Target: Periplasmic heavy metal sensor, from Bacteroidota

Target sequence: MNLRNMLCSLAFLLCGMCTRAQSLSSLNLDTLVQREADSMMLRLKLTEKQRETVKSLQQAYYASVLALPATLTIDERTTRFTALVAKRDASLRQALTEAQWTVHQAYMDQRKQATQQAISERRNRHKQQLQNQ

Starting binder sequence: MNDKEKLLKKFDEIKEELGAALAILFYEQFFEQYKKYSSSKEALEDFEYMLGFIKEEAEEIEEEEQ

Co-folded model of the target and the binder:
């Protein structure tokens, strides 16, 4: 028995007791909203009232994204998605103090940069793998 | 099939694979980047790298919750 077969067997057993092995969708929207609201509360020092407002804004934003029609072209989806982000951000800015908003913007910029770097690193690793074949 | 149609097909495939929560995380990353590409071909080339990153993030989230 090799390590790969042992790992597959363990993942299959977990699937029999929960849905993790069947789908990465075990993370649901409510958990995502809760996780994001808690993270923002700690990072921005939100009041409890602000935390509840952020949860509601995130829930509404996610519902709007999921309601985008499947028949849209990619360019139409991009335009509509951009508008939804702008609407969510305007609502967040109204719910936050200027100091909180500044910290939030800095975090989002840092997160975007980190994500872009991670994607570039994956691309570079893949190119190196092709060169080493 | 043109590159924009290929992108839509890939979107439909990953929505079913990822589920709603992870699809939203992917959409946020993808559409932010898509505005910066000069062509749909560039977006197709990076699609799998973005998807791989999101799957790694999802696995880390699930491990933290356990």
């Amino acid at each position: 028995m090799n390590l790969r077969n042992m790992l597959c067997s363990l993942a299959f057993l977990l699937c029999g007791m929960c849905t993790r092995a069947q789908s990465l969708s075990s993370l649901n929207l409510d958990t995502l909203v809760q996780r994001e609201a808690d993270s923002m509360m700690l990072r921005l020092k939100l009041t409890e009232k602000q935390r509840e407002t952020v949860k509601s804004l995130q829930q509404a934003y996610y519902a709007s994204v999921l309601a985008l029609p499947a028949t849209l072209t990619i360019d139409e989806r991009t335009t509509r998605f951009t508008a939804l982000v702008a609407k969510r951000d305007a609502s967040l800015r109204q719910a936050l103090t200027e100091a909180q908003w500044t910290v939030h913007q800095a975090y989002m910029d840092q997160r975007k940069q980190a994500t872009q770097q991670a994607i570039s690193e994956r691309r570079n690793r893949h190119k190196q793998q092709l060169q080493n074949q | 099939m043109n590159d924009k149609e290929k992108l839509l097909k890939k979107f439909d495939e990953i929505k079913e694979e990822l589920g709603a929560a992870l699809a939203i995380l992917f959409y946020e990353q993808f559409f932010e980047q898509y505005k910066k590409y000069s062509s749909s071909k560039e977006a197709l080339e990076d699609f799998e790298y973005m998807l791989g990153f999101i799957k790694e993030e999802a696995e880390e989230i699930e491990e933290e919750e356990q």

All structures and binding effects described here come from a computer model, and none is an experimental measurement.

## Trial 1

Q: What does Y27P, in the binder's second helix, do to predicted binding?

A: It becomes far weaker. Tyr27 only grazes the target's Val65 and Phe81, yet with proline the model finds no convincing binding arrangement. Proline lacks a backbone NH and probably disrupts this helix. The starting design remains the incumbent, the best so far.

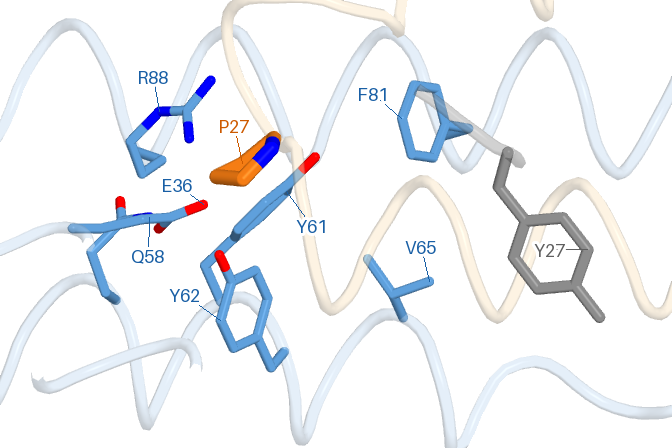
Y27P overlaid on the starting pose near target Tyr61, Val65 and Phe81, with the old side chain gray, the new one orange and target residues blue. Here and below, any dashes link polar atoms that lie close in one sampled model; a bond that most other predictions lack is treated as absent in the text.

## Trial 2

Q: How does Y34F, removing a hydroxyl from the second helix, fare?

A: Computed binding goes down. Both rings rest against the target's Ile74 and Thr78, but only tyrosine hydrogen-bonds to its Asp75. The binder also shifts, suggesting that this bond helps position it. Tyr34 stays.

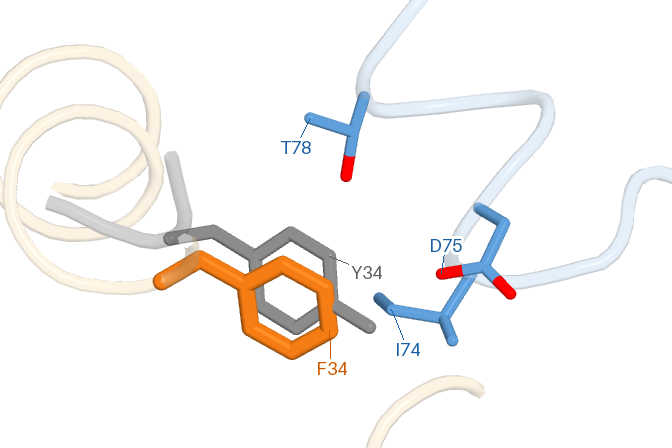
Y34F beside target Ile74, Asp75 and Thr78.

## Trial 3

Q: Does Q66R, at the binder's C-terminus, matter?

A: Predicted binding is essentially unchanged. Glutamine brushes the target's Arg20 and arginine brushes its Ser23, so neither seems to contribute much. The incumbent stands.

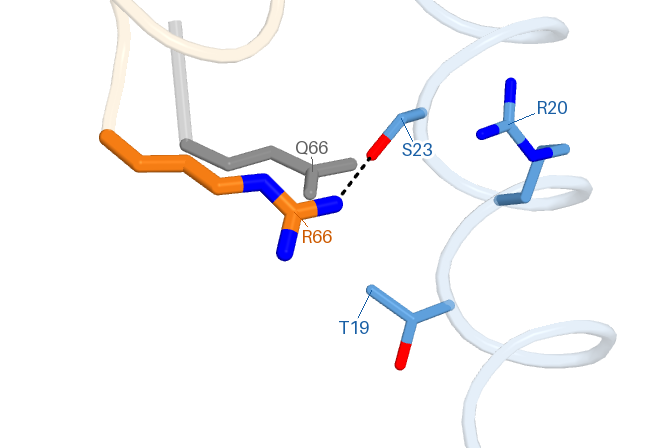
Q66R near target Arg20 and Ser23.

## Trial 4

Q: What follows from F53L in the third helix?

A: Predicted binding is improved. Phe53 lies against the target's Thr115, Ala118 and Ile119; leucine keeps the last two and exchanges Thr115 for Arg122. The binder's Gln33 and Asp46 now also reach Ile119, so the smaller side chain may let the helices settle together more snugly. This variant becomes the incumbent.

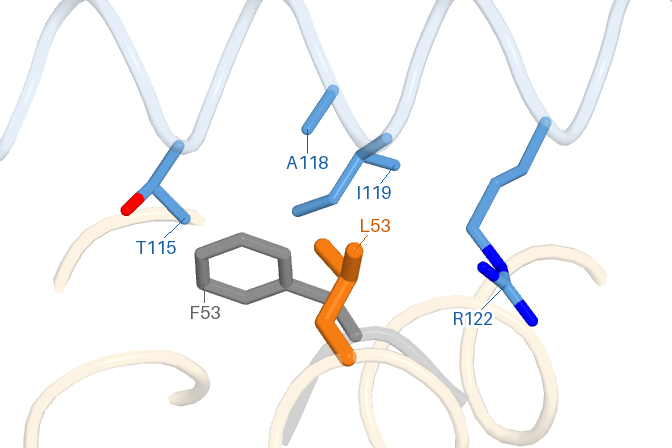
F53L with target Thr115, Ala118, Ile119 and Arg122.

## Trial 5

Q: With Leu53 in place, what is the effect of Y27I?

A: The design is much less likely to bind, by the model. Tyrosine sits against the target's Val65, whereas isoleucine meets its Phe81. The binder moves, and its Ala20, Glu32 and Leu53 each lose a contact. Since proline also fares badly, the aromatic ring may support the overall fit. Tyr27 is retained.

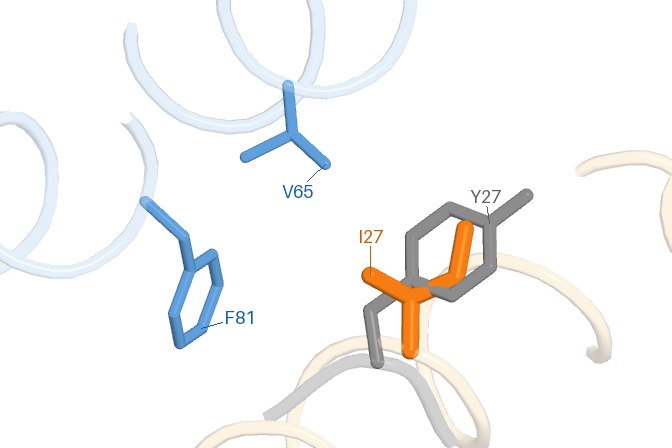
Y27I near target Val65 and Phe81.

## Trial 6

Q: How does the model respond to Q33A in the second helix?

A: Computed binding falls sharply. Glutamine spans the target's Gln116 and Ile119, while alanine scarcely reaches Gln116. The binder's Leu53 loses Ile119 too, suggesting that a long side chain here holds this patch together. The replacement is dropped.

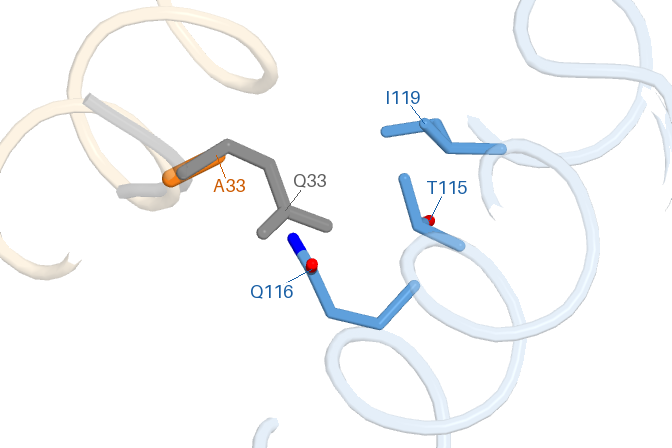
Q33A facing target Gln116 and Ile119.

## Trial 7

Q: What happens with A21S, early in the second helix?

A: Predicted binding is weaker. Alanine nestles against the target's Leu27, Asn28 and Leu29. Serine hydrogen-bonds to the backbone of the first two but keeps close packing only with Leu27. The new bonds apparently do not repay the lost packing and the cost of taking a hydroxyl out of water. Ala21 stays.

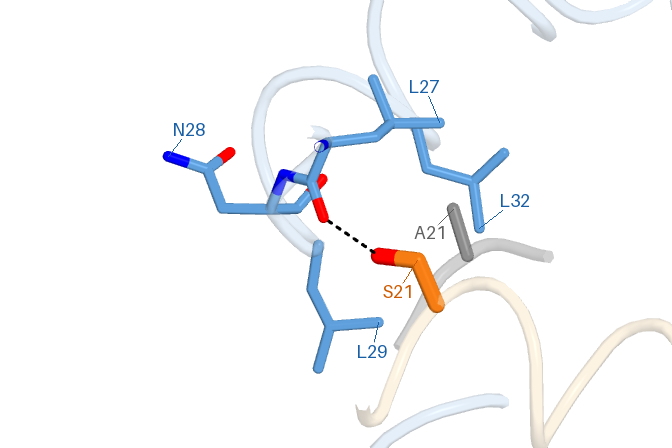
A21S beside target Leu27, Asn28 and Leu29.

## Trial 8

Q: What does E32Q, neutralizing a charge in the second helix, do?

A: It is predicted to impair binding. Glutamate lies along the target's Lys112 and forms a salt bridge with it; glutamine makes only glancing contact. Their sizes are similar, so charge is the likely difference. The incumbent keeps Glu32.

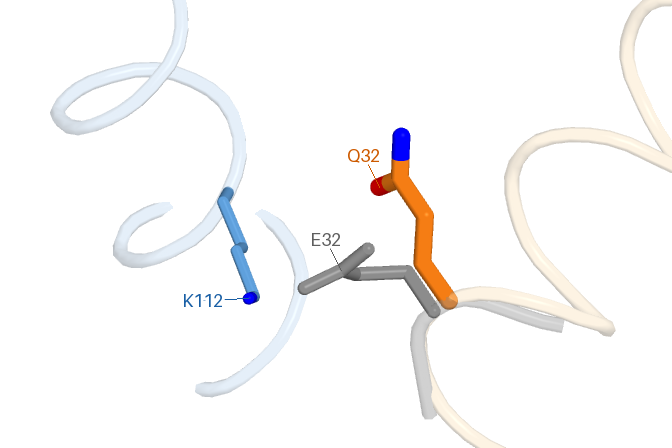
E32Q opposite target Lys112.

## Trial 9

Q: How does L22H, in the second helix, compare with the incumbent?

A: Predicted binding is greatly reduced. Leucine contacts the target's Leu24 and Leu27. Histidine keeps both, adds target Cys15 and hydrogen-bonds to the Leu24 backbone, but the binder shifts and its Tyr27, Gln33 and Ile61 lose contacts. A polar ring may fit these leucines only at the expense of the wider interface. Leu22 remains.

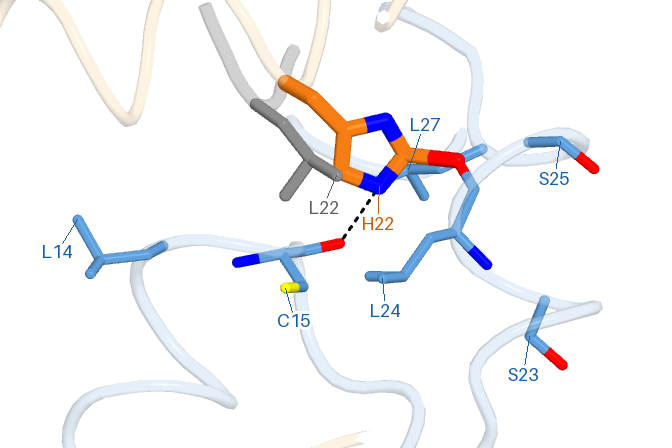
L22H among target Cys15, Leu24 and Leu27.

## Trial 10

Q: What comes of K4R in the first helix?

A: Computed binding declines. Both residues form a salt bridge with the target's Asp75, but arginine gives up lysine's packing against Asp75 and neighboring Ile74. Side-chain shape may matter alongside charge. Lys4 is kept.

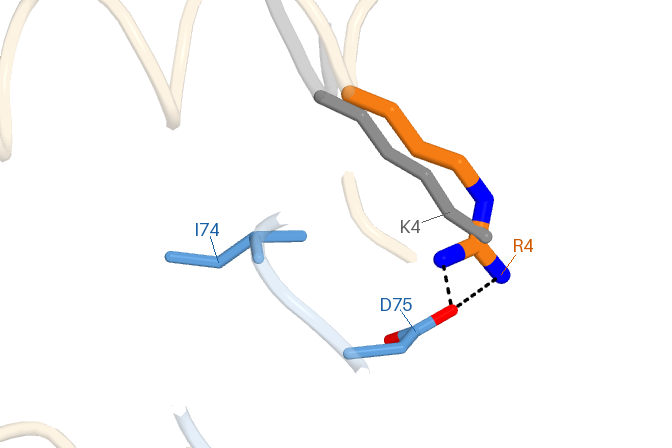
K4R next to target Ile74 and Asp75.

## Trial 11

Q: What is the effect of E28A, midway along the second helix?

A: By the model, the variant is less likely to bind. Glutamate hydrogen-bonds to the target's Tyr61 and presses against that ring and Phe81. Alanine cannot make the bond and hardly reaches Phe81, which probably explains the decline. Glu28 stays.

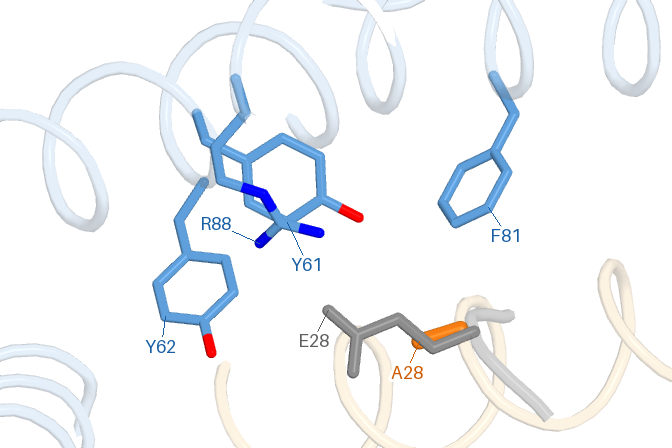
E28A near target Tyr61 and Phe81.

## Trial 12

Q: How does E62D, late in the third helix, turn out?

A: Predicted binding holds about level. Glutamate touches and hydrogen-bonds to the target's Ser23, which the shorter aspartate only skims. This peripheral bond seems dispensable, and the incumbent is retained.

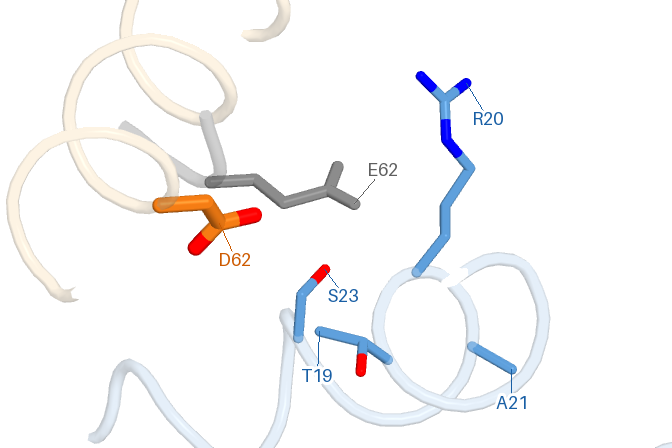
E62D near target Arg20 and Ser23.

## Trial 13

Q: What does the model make of L8Q in the first helix?

A: Predicted binding is stronger. In the incumbent, Leu8 sits only loosely by the target's Leu72, Thr73, Ile74 and Arg77. Glutamine fits against Thr73 and Ile74 and hydrogen-bonds to the Ile74 backbone. Backbone groups at the start of a helix often lack partners, which may explain why an amide suits this spot. Gln8 joins Leu53 in the new incumbent.

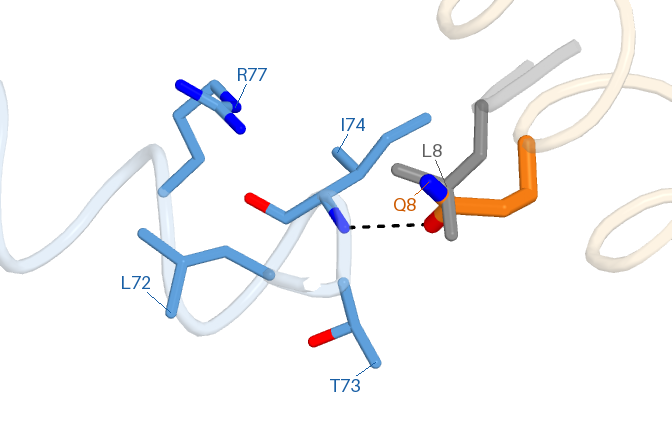
L8Q beside target Thr73, Ile74 and Arg77.

## Trial 14

Q: What follows from D46N in the third helix?

A: Computed binding goes down steeply. Aspartate forms a salt bridge with the target's Arg123 and touches its Ile119. Asparagine offers only a hydrogen bond to Arg123, evidently a poor substitute for the charge pair. Asp46 is kept.

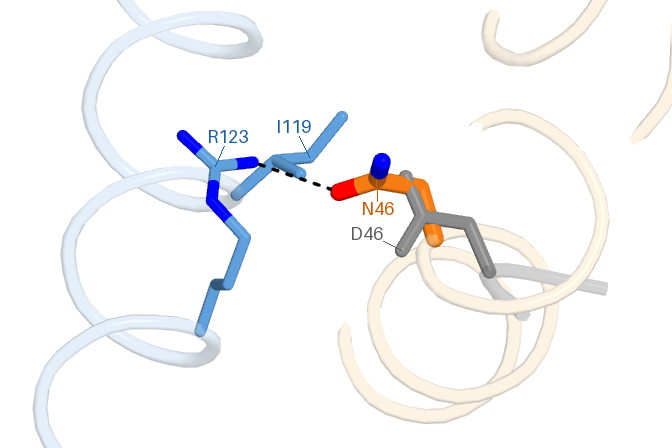
D46N with target Ile119 and Arg123.

## Trial 15

Q: What does Q33D do at the position earlier tested with alanine?

A: It is predicted to impair binding severely. Aspartate hydrogen-bonds to the target's Gln116 but loses glutamine's packing there and on Ile119. The binder shifts, and its Leu53 parts from target Ala118 and Ile119. As with alanine, insufficient reach is a plausible cause. Gln33 remains.

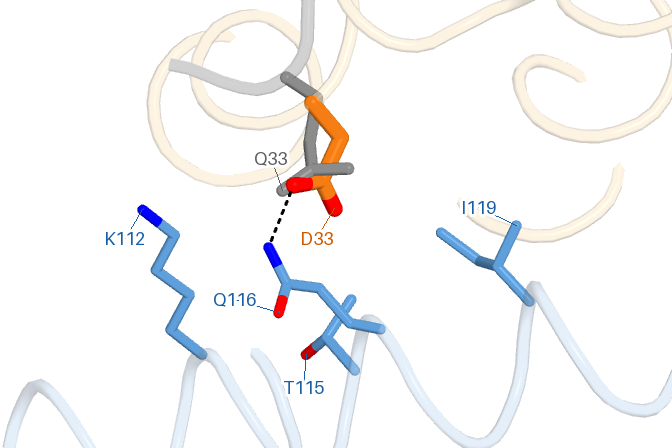
Q33D facing target Gln116 and Ile119.

## Trial 16

Q: How does Q29R, in the second helix, fare?

A: Predicted binding is reduced. Arginine preserves glutamine's contact with the target's Thr115 but also comes up against its Arg111. Repulsion between these positive charges may outweigh a new salt bridge from the binder's Glu28 to Arg111. The incumbent is unchanged.

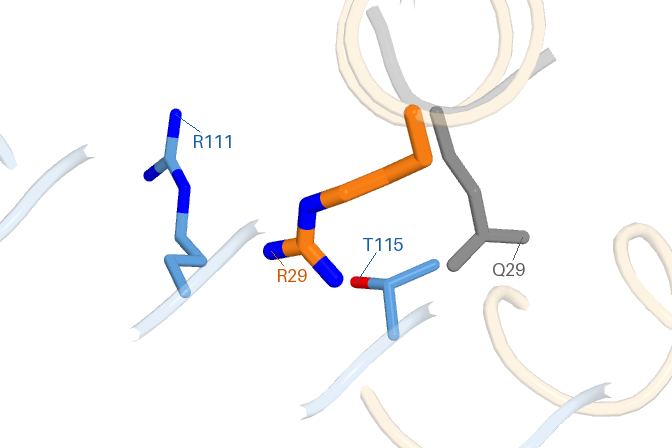
Q29R near target Arg111 and Thr115.

## The final design

The best design carries F53L and L8Q. Its predicted binding is far stronger than the starting design's, and its interface is modelled with confidence.

Final sequence: MNDKEKLQKKFDEIKEELGAALAILFYEQFFEQYKKYSSSKEALEDFEYMLGLIKEEAEEIEEEEQ

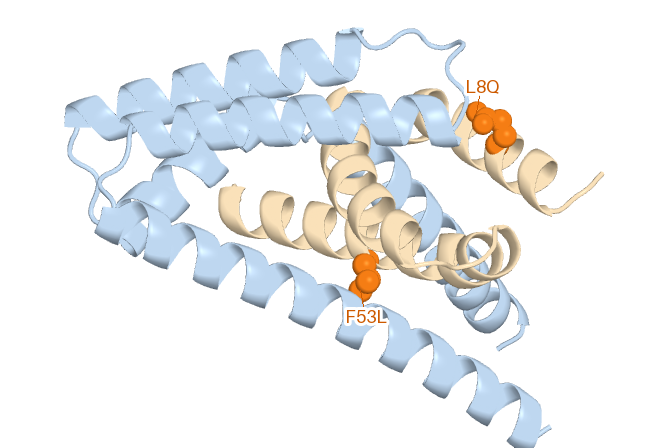
The final complex, with the target pale blue, the binder pale orange and the side chains changed by L8Q and F53L as orange spheres.

## What this target wants

Along the binder's second helix, the predictions favor small nonpolar Ala21 and hydrophobic Leu22 by the target's Leu27, aromatic Tyr27 by its Val65, and Glu28 bonding to its Tyr61. Around target Ile74 and Asp75, they favor Lys4 for a salt bridge and Gln8 and Tyr34 for hydrogen bonds.

Target Ile119 appears best served by long Gln33 and compact, hydrophobic Leu53. The target's nearby positive charges call for acids, with Glu32 opposite Lys112 and Asp46 opposite Arg123. Binder positions 62 and 66 tolerate the replacements tried.

The predictions argue against proline or isoleucine at binder position 27, short side chains at 28 or 33, neutralizing the paired acids, and placing a positive charge beside target Arg111. They favor an added hydrogen bond when the surrounding packing largely survives, as with Gln8, but not when the wider fit suffers, as with Ser21 and His22.